Changing a nanobody against 30S ribosomal protein S24e

The target was 30S ribosomal protein S24e from Nitrososphaerota.

Target sequence: MEFIETNQTYNKLLKRHELHALIEFEQSPPTRKEMAQAIASRFNVPENHVVILKMECLFGSRRMRVHSHIYDNADDMRRFERGYILKRNELVQ

Starting nanobody sequence: QVQLVESGGGLVQAGGSLRLSCAASGFDFDEVMGAWYRQAPGKEREWVAAIRGRGGETKYADSVKGRFTISRDNAKNTVYLQMNSLKPEDTAVYYCYVSSDDQYWGQGTQVTVSA

In silico complex, binder last:
Amino acid sequence: MEFIETNQTYNKLLKRHELHALIEFEQSPPTRKEMAQAIASRFNVPENHVVILKMECLFGSRRMRVHSHIYDNADDMRRFERGYILKRNELVQ
Amino acid sequence: QVQLVESGGGLVQAGGSLRLSCAASGFDFDEVMGAWYRQAPGKEREWVAAIRGRGGETKYADSVKGRFTISRDNAKNTVYLQMNSLKPEDTAVYYCYVSSDDQYWGQGTQVTVSA
Repeated sequence: MEFIETNQTYNKLLKRHELHALIEFEQSPPTRKEMAQAIASRFNVPENHVVILKMECLFGSRRMRVHSHIYDNADDMRRFERGYILKRNELVQ
Repeated sequence: QVQLVESGGGLVQAGGSLRLSCAASGFDFDEVMGAWYRQAPGKEREWVAAIRGRGGETKYADSVKGRFTISRDNAKNTVYLQMNSLKPEDTAVYYCYVSSDDQYWGQGTQVTVSA
């Protein structure tokens, strides 16, 4: 997969980067886990600091919009991120 | 919980037709893109067709263009794939895919086209 566009800002209050990305995939859309792994690799961070909020495939293309939070540490992630989002990302039980 | 359930697969002779259905539950289907993918044994999953939410714009892989028709019924939260003039090369597990705030896959339905 290839990152076509990235827009990243840092939220000092929540100690996280807020990422909006446009990615291009080869044959089928990436899974949530594959997307988190790709973001972790791209930004040199641990995978368990990456939270995927939204994955939206664009019609008629091999492109997807992704909204993600990248936390400085896992304790702040568990403190500040919504529980259902953490569960969807398999970051909590 | 979001669920996608495919149905309508089966065994058919070459030249025949099948209609696949994908029923969605657990979310608003309005404005959601629907698609079909397929995977033949020993091959990678490949895109077949897609349909935009409202407005109903459709797009097809070259291999099925003119033979397959994707459609949707938003009142029933269902996406359909009408497959005509089927060929043995169309034999695969067909997967429904829906993209909204996340992506969702059905469990798949087998389509087998005999010579």

Nothing here was measured: all structures and outcomes were computed predictions.

1. Y97N with D101R versus the starting design, the first baseline: predicted binding was far weaker. In the binder's CDR3, Y97 had rested against target P29 and C57, and D101 had formed a backbone-to-backbone hydrogen bond with target M55. The variant could not be placed reliably on the target, so neither change could be singled out.

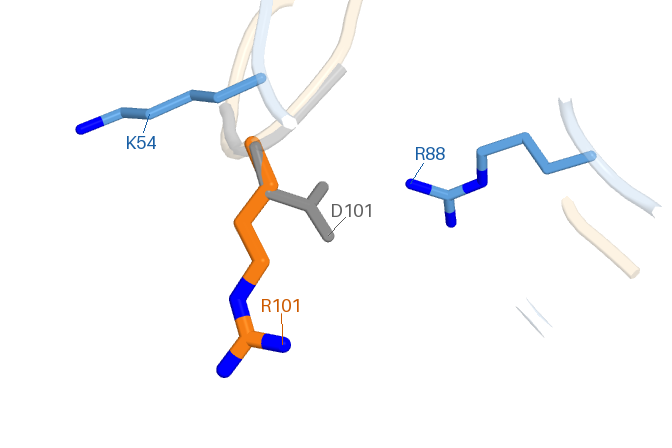
D101R near target K54 and R88, with the old side chain gray, the new one orange and target residues blue. Each close-up shows one of several predicted models, with close polar atoms joined by dashes; the text goes by what most predictions agree on, which may be fewer bonds.

2. E57D with D102E seemed to diminish predicted affinity. The shortened CDR2 residue 57 still touched target F59, while the lengthened CDR3 residue 102 kept its salt bridge to target R32 and added one to R88. These contacts did not explain the loss, and the baseline stayed.

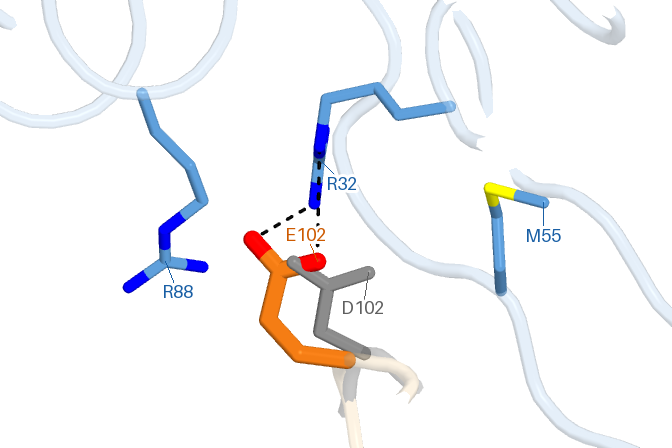
D102E beside target R32, M55 and R88.

3. As I read the prediction, R52N with Q103N was a gain for binding. In CDR2, N52 lay against target F59 as arginine had. In CDR3, N103 kept the hydrogen bond to the target P30 backbone but gave up packing against M55 and M64, while binder D102 gained a backbone-to-backbone bond with target M55. The shorter amide may have let the loop settle against the target strand. Both changes entered the baseline.

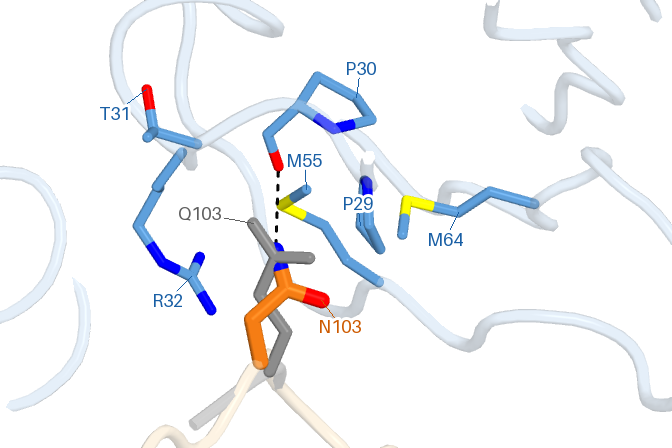
Q103N among target P29, P30, T31, R32, M55 and M64.

4. As a result of S100R and N103R, modelled affinity decreased sharply. Binder S100 had only grazed target K54, M55 and E56, while binder N103 had bonded to the target P30 backbone. No dependable pose emerged. Long, positive side chains in CDR3 may have suited the neighborhood of target R32 and K54 poorly.

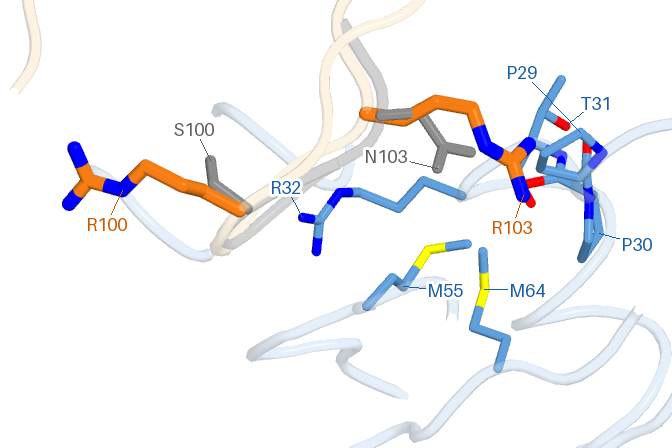
N103R and S100R overlaid on the earlier design's pose, near target P30, R32, M55 and M64.

5. When T58Y and D101S were made in this binder, predicted binding went down steeply. T58 in CDR2 had only brushed target F59, but the baseline's D101 had paired with the target M55 backbone and formed a salt bridge with R88. Serine could not supply that charge, a plausible cost, although the variant's placement was too uncertain to confirm it.

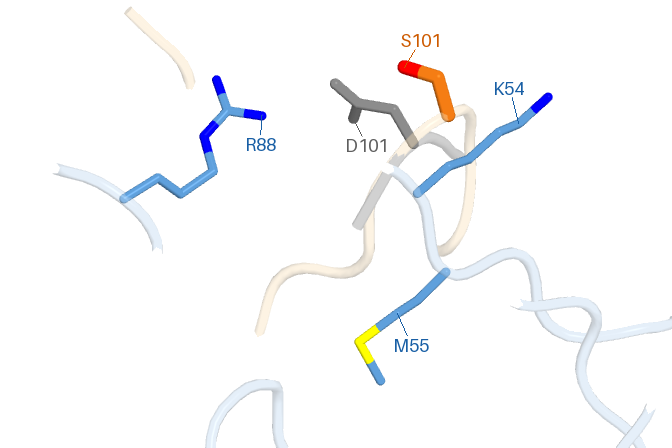
D101S beside target K54, M55 and R88.

6. In the variant with T58D and Y97V, computed recognition of the target was much poorer, and the binding geometry was unresolved. Valine probably could not span target P29 and C57 as the binder's tyrosine ring had, though the new charge near target F59 may also have mattered.

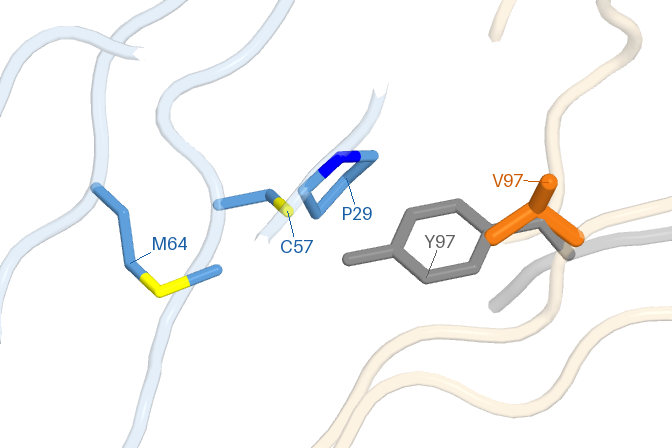
Y97V near target P29, C57 and M64.

7. S100G with D102E versus the baseline: expected binding was far weaker. Binder D102 had engaged both the target R32 side chain and the M55 backbone, and the variant gave no trustworthy contacts to compare. Glycine may have loosened CDR3, and the longer acid, also present in round 2, may have fitted less well.

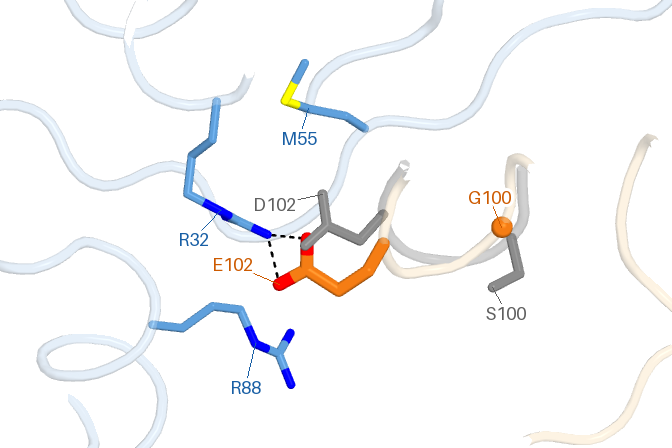
D102E and S100G with target R32, M55 and R88.

8. E31K with N103Q seemed to diminish modelled affinity. Residue 31 in CDR1 had no lasting target contact in either form. Binder Q103 still bonded to the target P30 backbone, but binder D102 lost its backbone bond with target M55. This mirrored round 3 and suggested that side-chain length at 103 influenced how its neighbor met the strand.

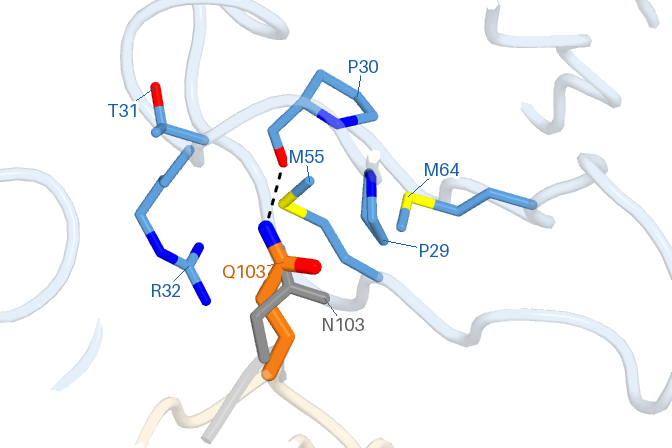
N103Q among target P29, P30, T31, R32, M55 and M64.

9. To my eye, N52V with Y104S was a large predicted loss for binding. Binder N52 had leaned on target F59, and Y104 in CDR3 had just reached target R88. With no credible pose for the variant, the cause stayed open; the tyrosine may have supported the loop's shape despite its marginal contact.

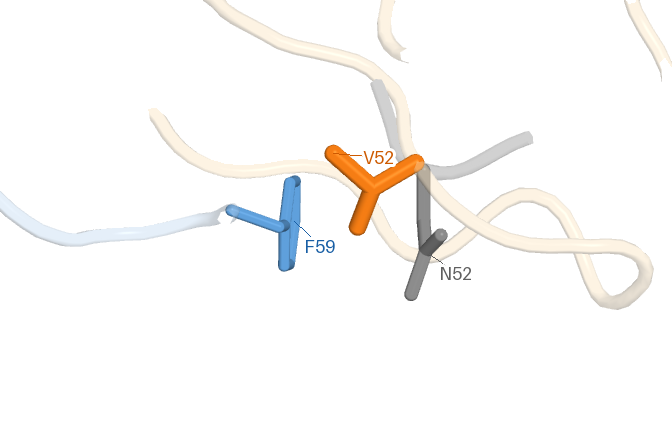
N52V overlaid on the earlier design's pose, beside target F59.

10. As a result of R54K and S100F, predicted affinity increased. Binder residue 54 in CDR2 made no steady target contact before or after, and F100 only skimmed target K54, M55 and E56, as serine had. Nearby, binder S99 gained a hydrogen bond to the target M55 backbone and the binder D101 backbone gained one to target R32, although M33 in CDR1 lost contact with target C57. Phenylalanine may have helped indirectly by shaping CDR3, but it was not tested alone. Both changes were carried forward.

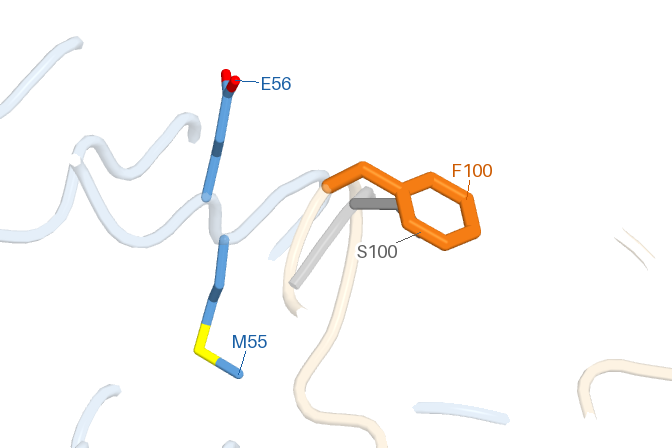
S100F beside target M55 and E56.

11. When K59Q and Y97W were made, computed binding went down markedly. In CDR2, Q59 still touched target F59 but lost lysine's packing and hydrogen bond with target G60. Binder W97 still covered target P29 and C57, and binder M33 regained C57, but binder S99 lost its bond to target M55. The larger ring may have displaced CDR3, or the lost G60 contact may have been costly.

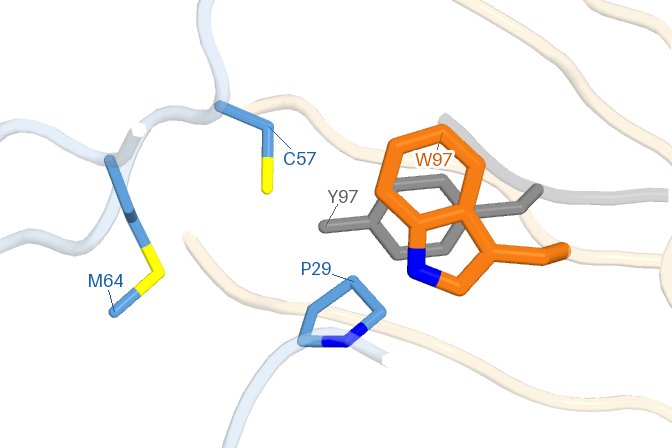
Y97W near target P29, C57 and M64.

12. In the variant with Y97F and Y104L, predicted recognition was much poorer. Binder F97 preserved the packing against target P29 and C57, and framework W105 gained contact with target S28. However, L104 no longer reached target R88, and binder D101 lost its salt bridge to R88 and its backbone bond to target R32. Either tyrosine may have helped position this polar network.

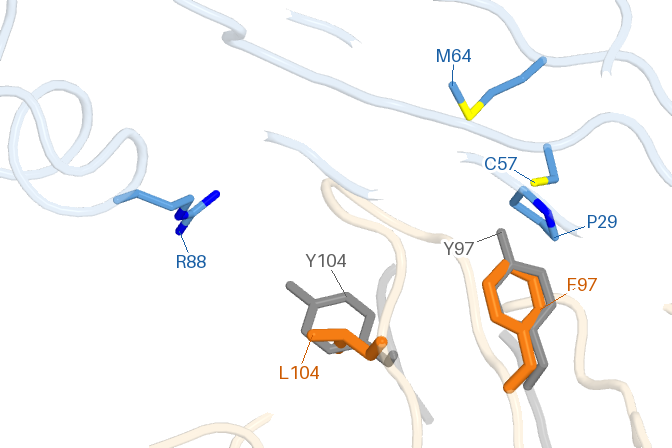
Y97F and Y104L with target P29, C57, M64 and R88.

13. A50V with Y97I versus the baseline: modelled binding was far weaker, with no reliable placement. A50 in CDR2 had sat against target F59, where valine may have been too bulky. Isoleucine at binder position 97 was hydrophobic but lacked the flat ring that had met target P29 and C57.

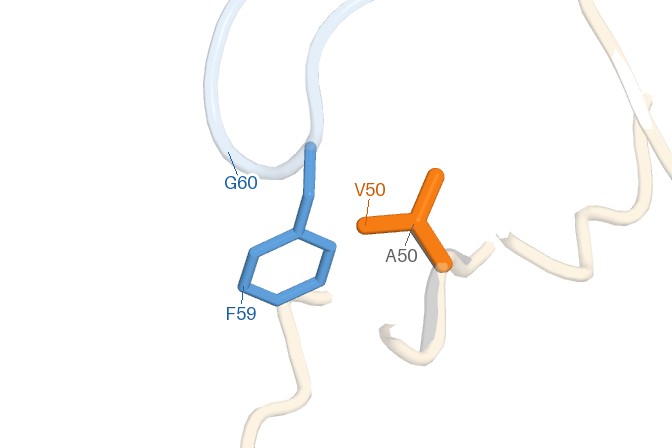
A50V overlaid on the earlier design's pose, near target F59 and G60.

14. S99G with D101N seemed to diminish predicted affinity greatly. Binder S99 had packed against target C57 and bonded to the backbone of M55 and C57; glycine offered only a main-chain bond to C57. Binder N101 kept its backbone pairing with target M55 and touched target K54, but lost the links to R32 and R88. Removing the hydroxyl and the negative charge probably weakened the loop's anchoring.

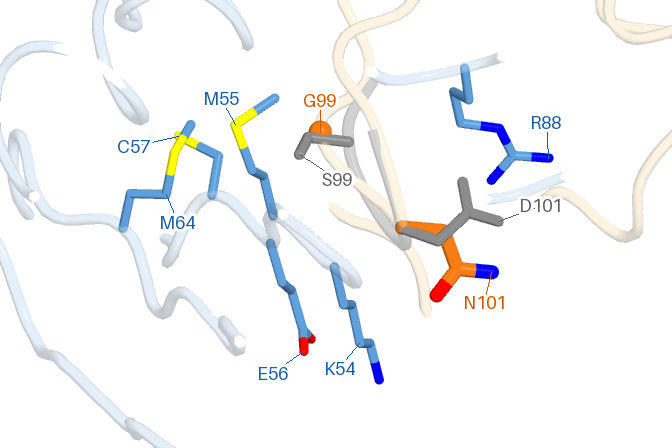
D101N and S99G with target K54, M55, E56, C57, M64 and R88.

15. The way I saw it, E57T with N103Y was a heavy loss for predicted binding. Binder E57 had lain against target F59, and binder N103 had bonded to the target P30 backbone. The variant's contacts were uncertain, but an aromatic ring may have crowded a site that accommodated a small amide.

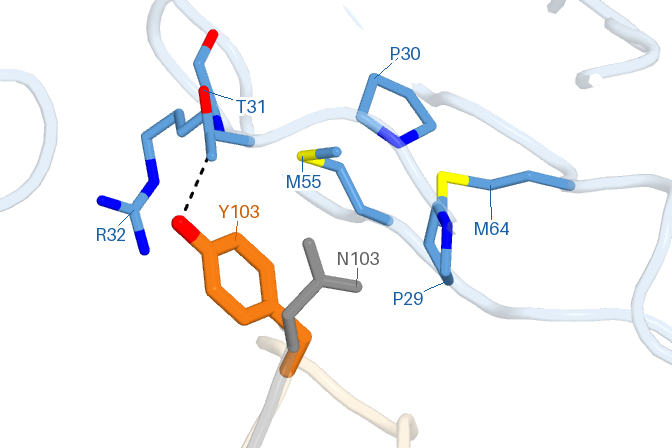
N103Y among target P29, P30, T31, R32, M55 and M64.

16. As a result of E31K and S99T, computed affinity increased. Binder T99 retained the hydrogen bonds to the target M55 and C57 backbone and the packing against C57, and added packing against E56. Threonine keeps serine's hydroxyl while adding a methyl group, which probably improved the fit. Binder K31 again made no steady contact, though an effect of its charge could not be excluded. Both changes joined the baseline.

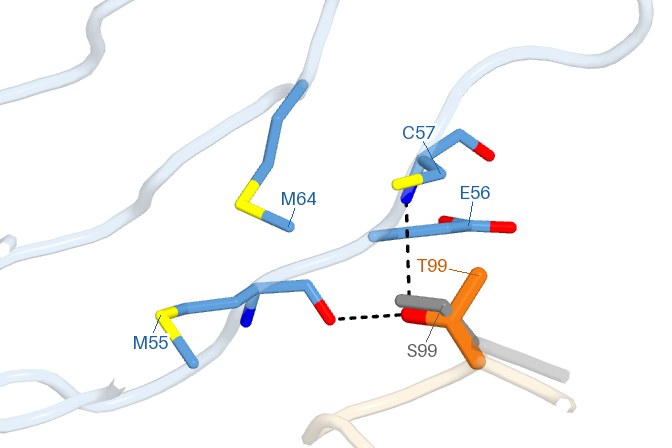
S99T beside target M55, E56, C57 and M64.

17. When Y97L and T99V were made, expected binding went down. Binder L97 touched target C57 but no longer P29. V99, shaped like threonine but without the hydroxyl, kept only the packing against target E56. Binder D101 also lost its bonds to target R32, M55 and R88. New contacts from framework R45 to target S28, and from binder D102 to target K54 and M55, apparently did not compensate.

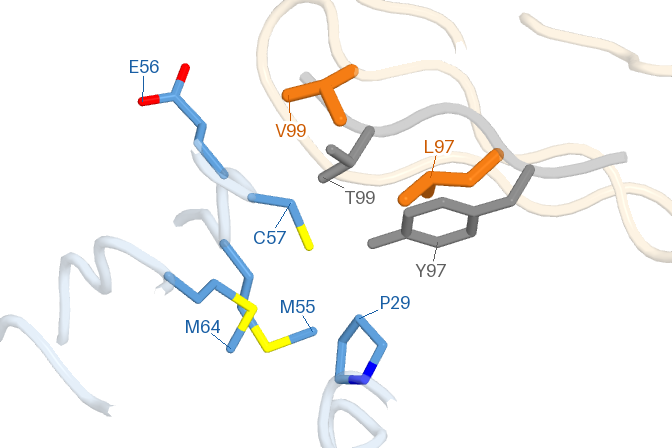
T99V and Y97L with target P29, M55, E56, C57 and M64.

18. In the variant with N52H and Y97D, modelled recognition was much poorer, and no convincing pose was found. Aspartate put a short, charged group where the binder's ring had covered target P29 and C57, probably a poor match for that nonpolar patch. The effect of histidine near target F59 could not be separated.

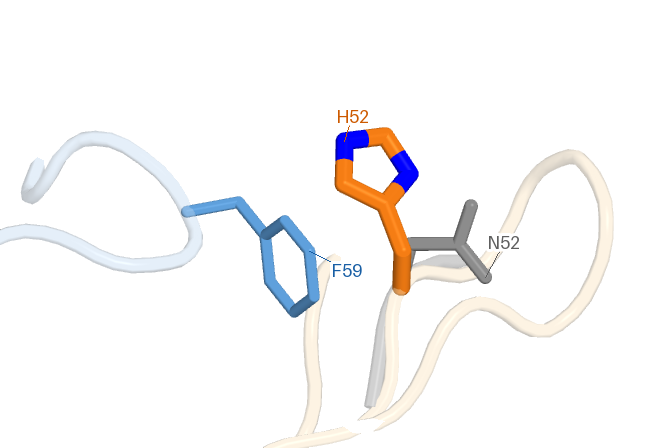
N52H overlaid on the earlier design's pose, beside target F59.

19. F100E with N103I versus the baseline: predicted binding was far weaker. Binder E100 may have been repelled by target E56, and I103 had no side-chain donor for the target P30 backbone. Both explanations remained tentative because the variant could not be positioned with confidence.

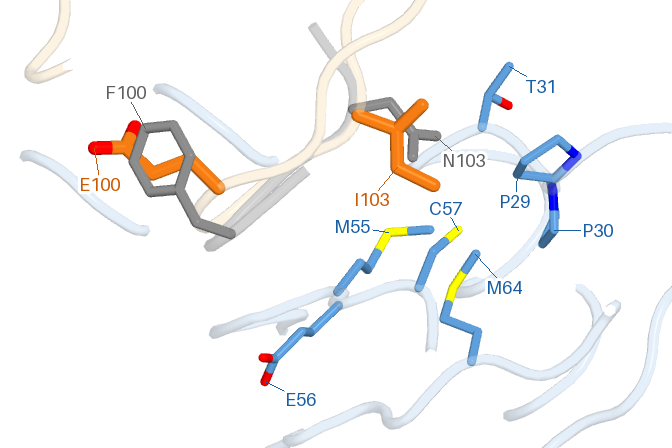
N103I and F100E near target P30, M55, E56 and C57.

The best design was the baseline from round 16, carrying E31K, R52N, R54K, S99T, S100F and Q103N. It was predicted to bind far better than the start, with a confidently modelled interface.

Final sequence: QVQLVESGGGLVQAGGSLRLSCAASGFDFDKVMGAWYRQAPGKEREWVAAINGKGGETKYADSVKGRFTISRDNAKNTVYLQMNSLKPEDTAVYYCYVTFDDNYWGQGTQVTVSA

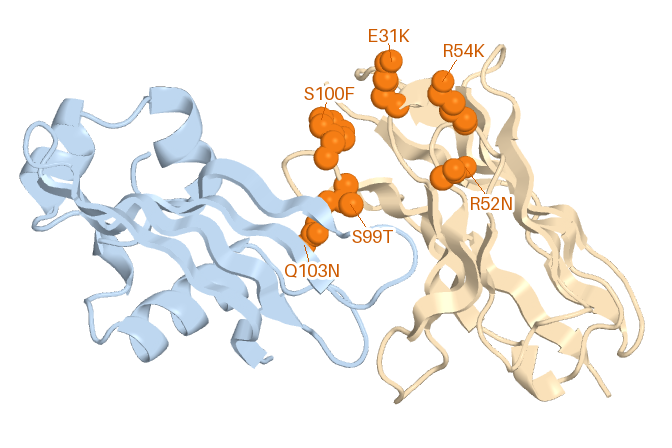
The whole final complex, with the target pale blue, the binder pale orange and side chains that differ from the start as orange spheres.

The predictions favored a binder whose CDR3 hydrogen-bonded along the target strand at M55 and C57. Threonine suited binder position 99, combining a hydroxyl with extra packing. Aspartates at 101 and 102 paired with the target M55 backbone and met the charges of R88 and R32, respectively. Asparagine suited binder position 103, bonding to the target P30 backbone. Binder F100 and Y104 made little contact but may have supported the loop.

Around these bonds, the predictions favored tyrosine at binder position 97 over target P29 and C57, with framework Y37 and W105 also on P29 and framework E44 on target Q27. Target F59 was surrounded by binder M33, a small A50, N52, E57 and K59, whose long side chain also reached target G60.

They disfavored variants that replaced binder Y97 or Y104, removed the hydroxyl at 99 or the charge at 101, lengthened 102, or put a bulky or nonpolar residue at 103. Because every round combined changes, these preferences remained inferences about the individual positions.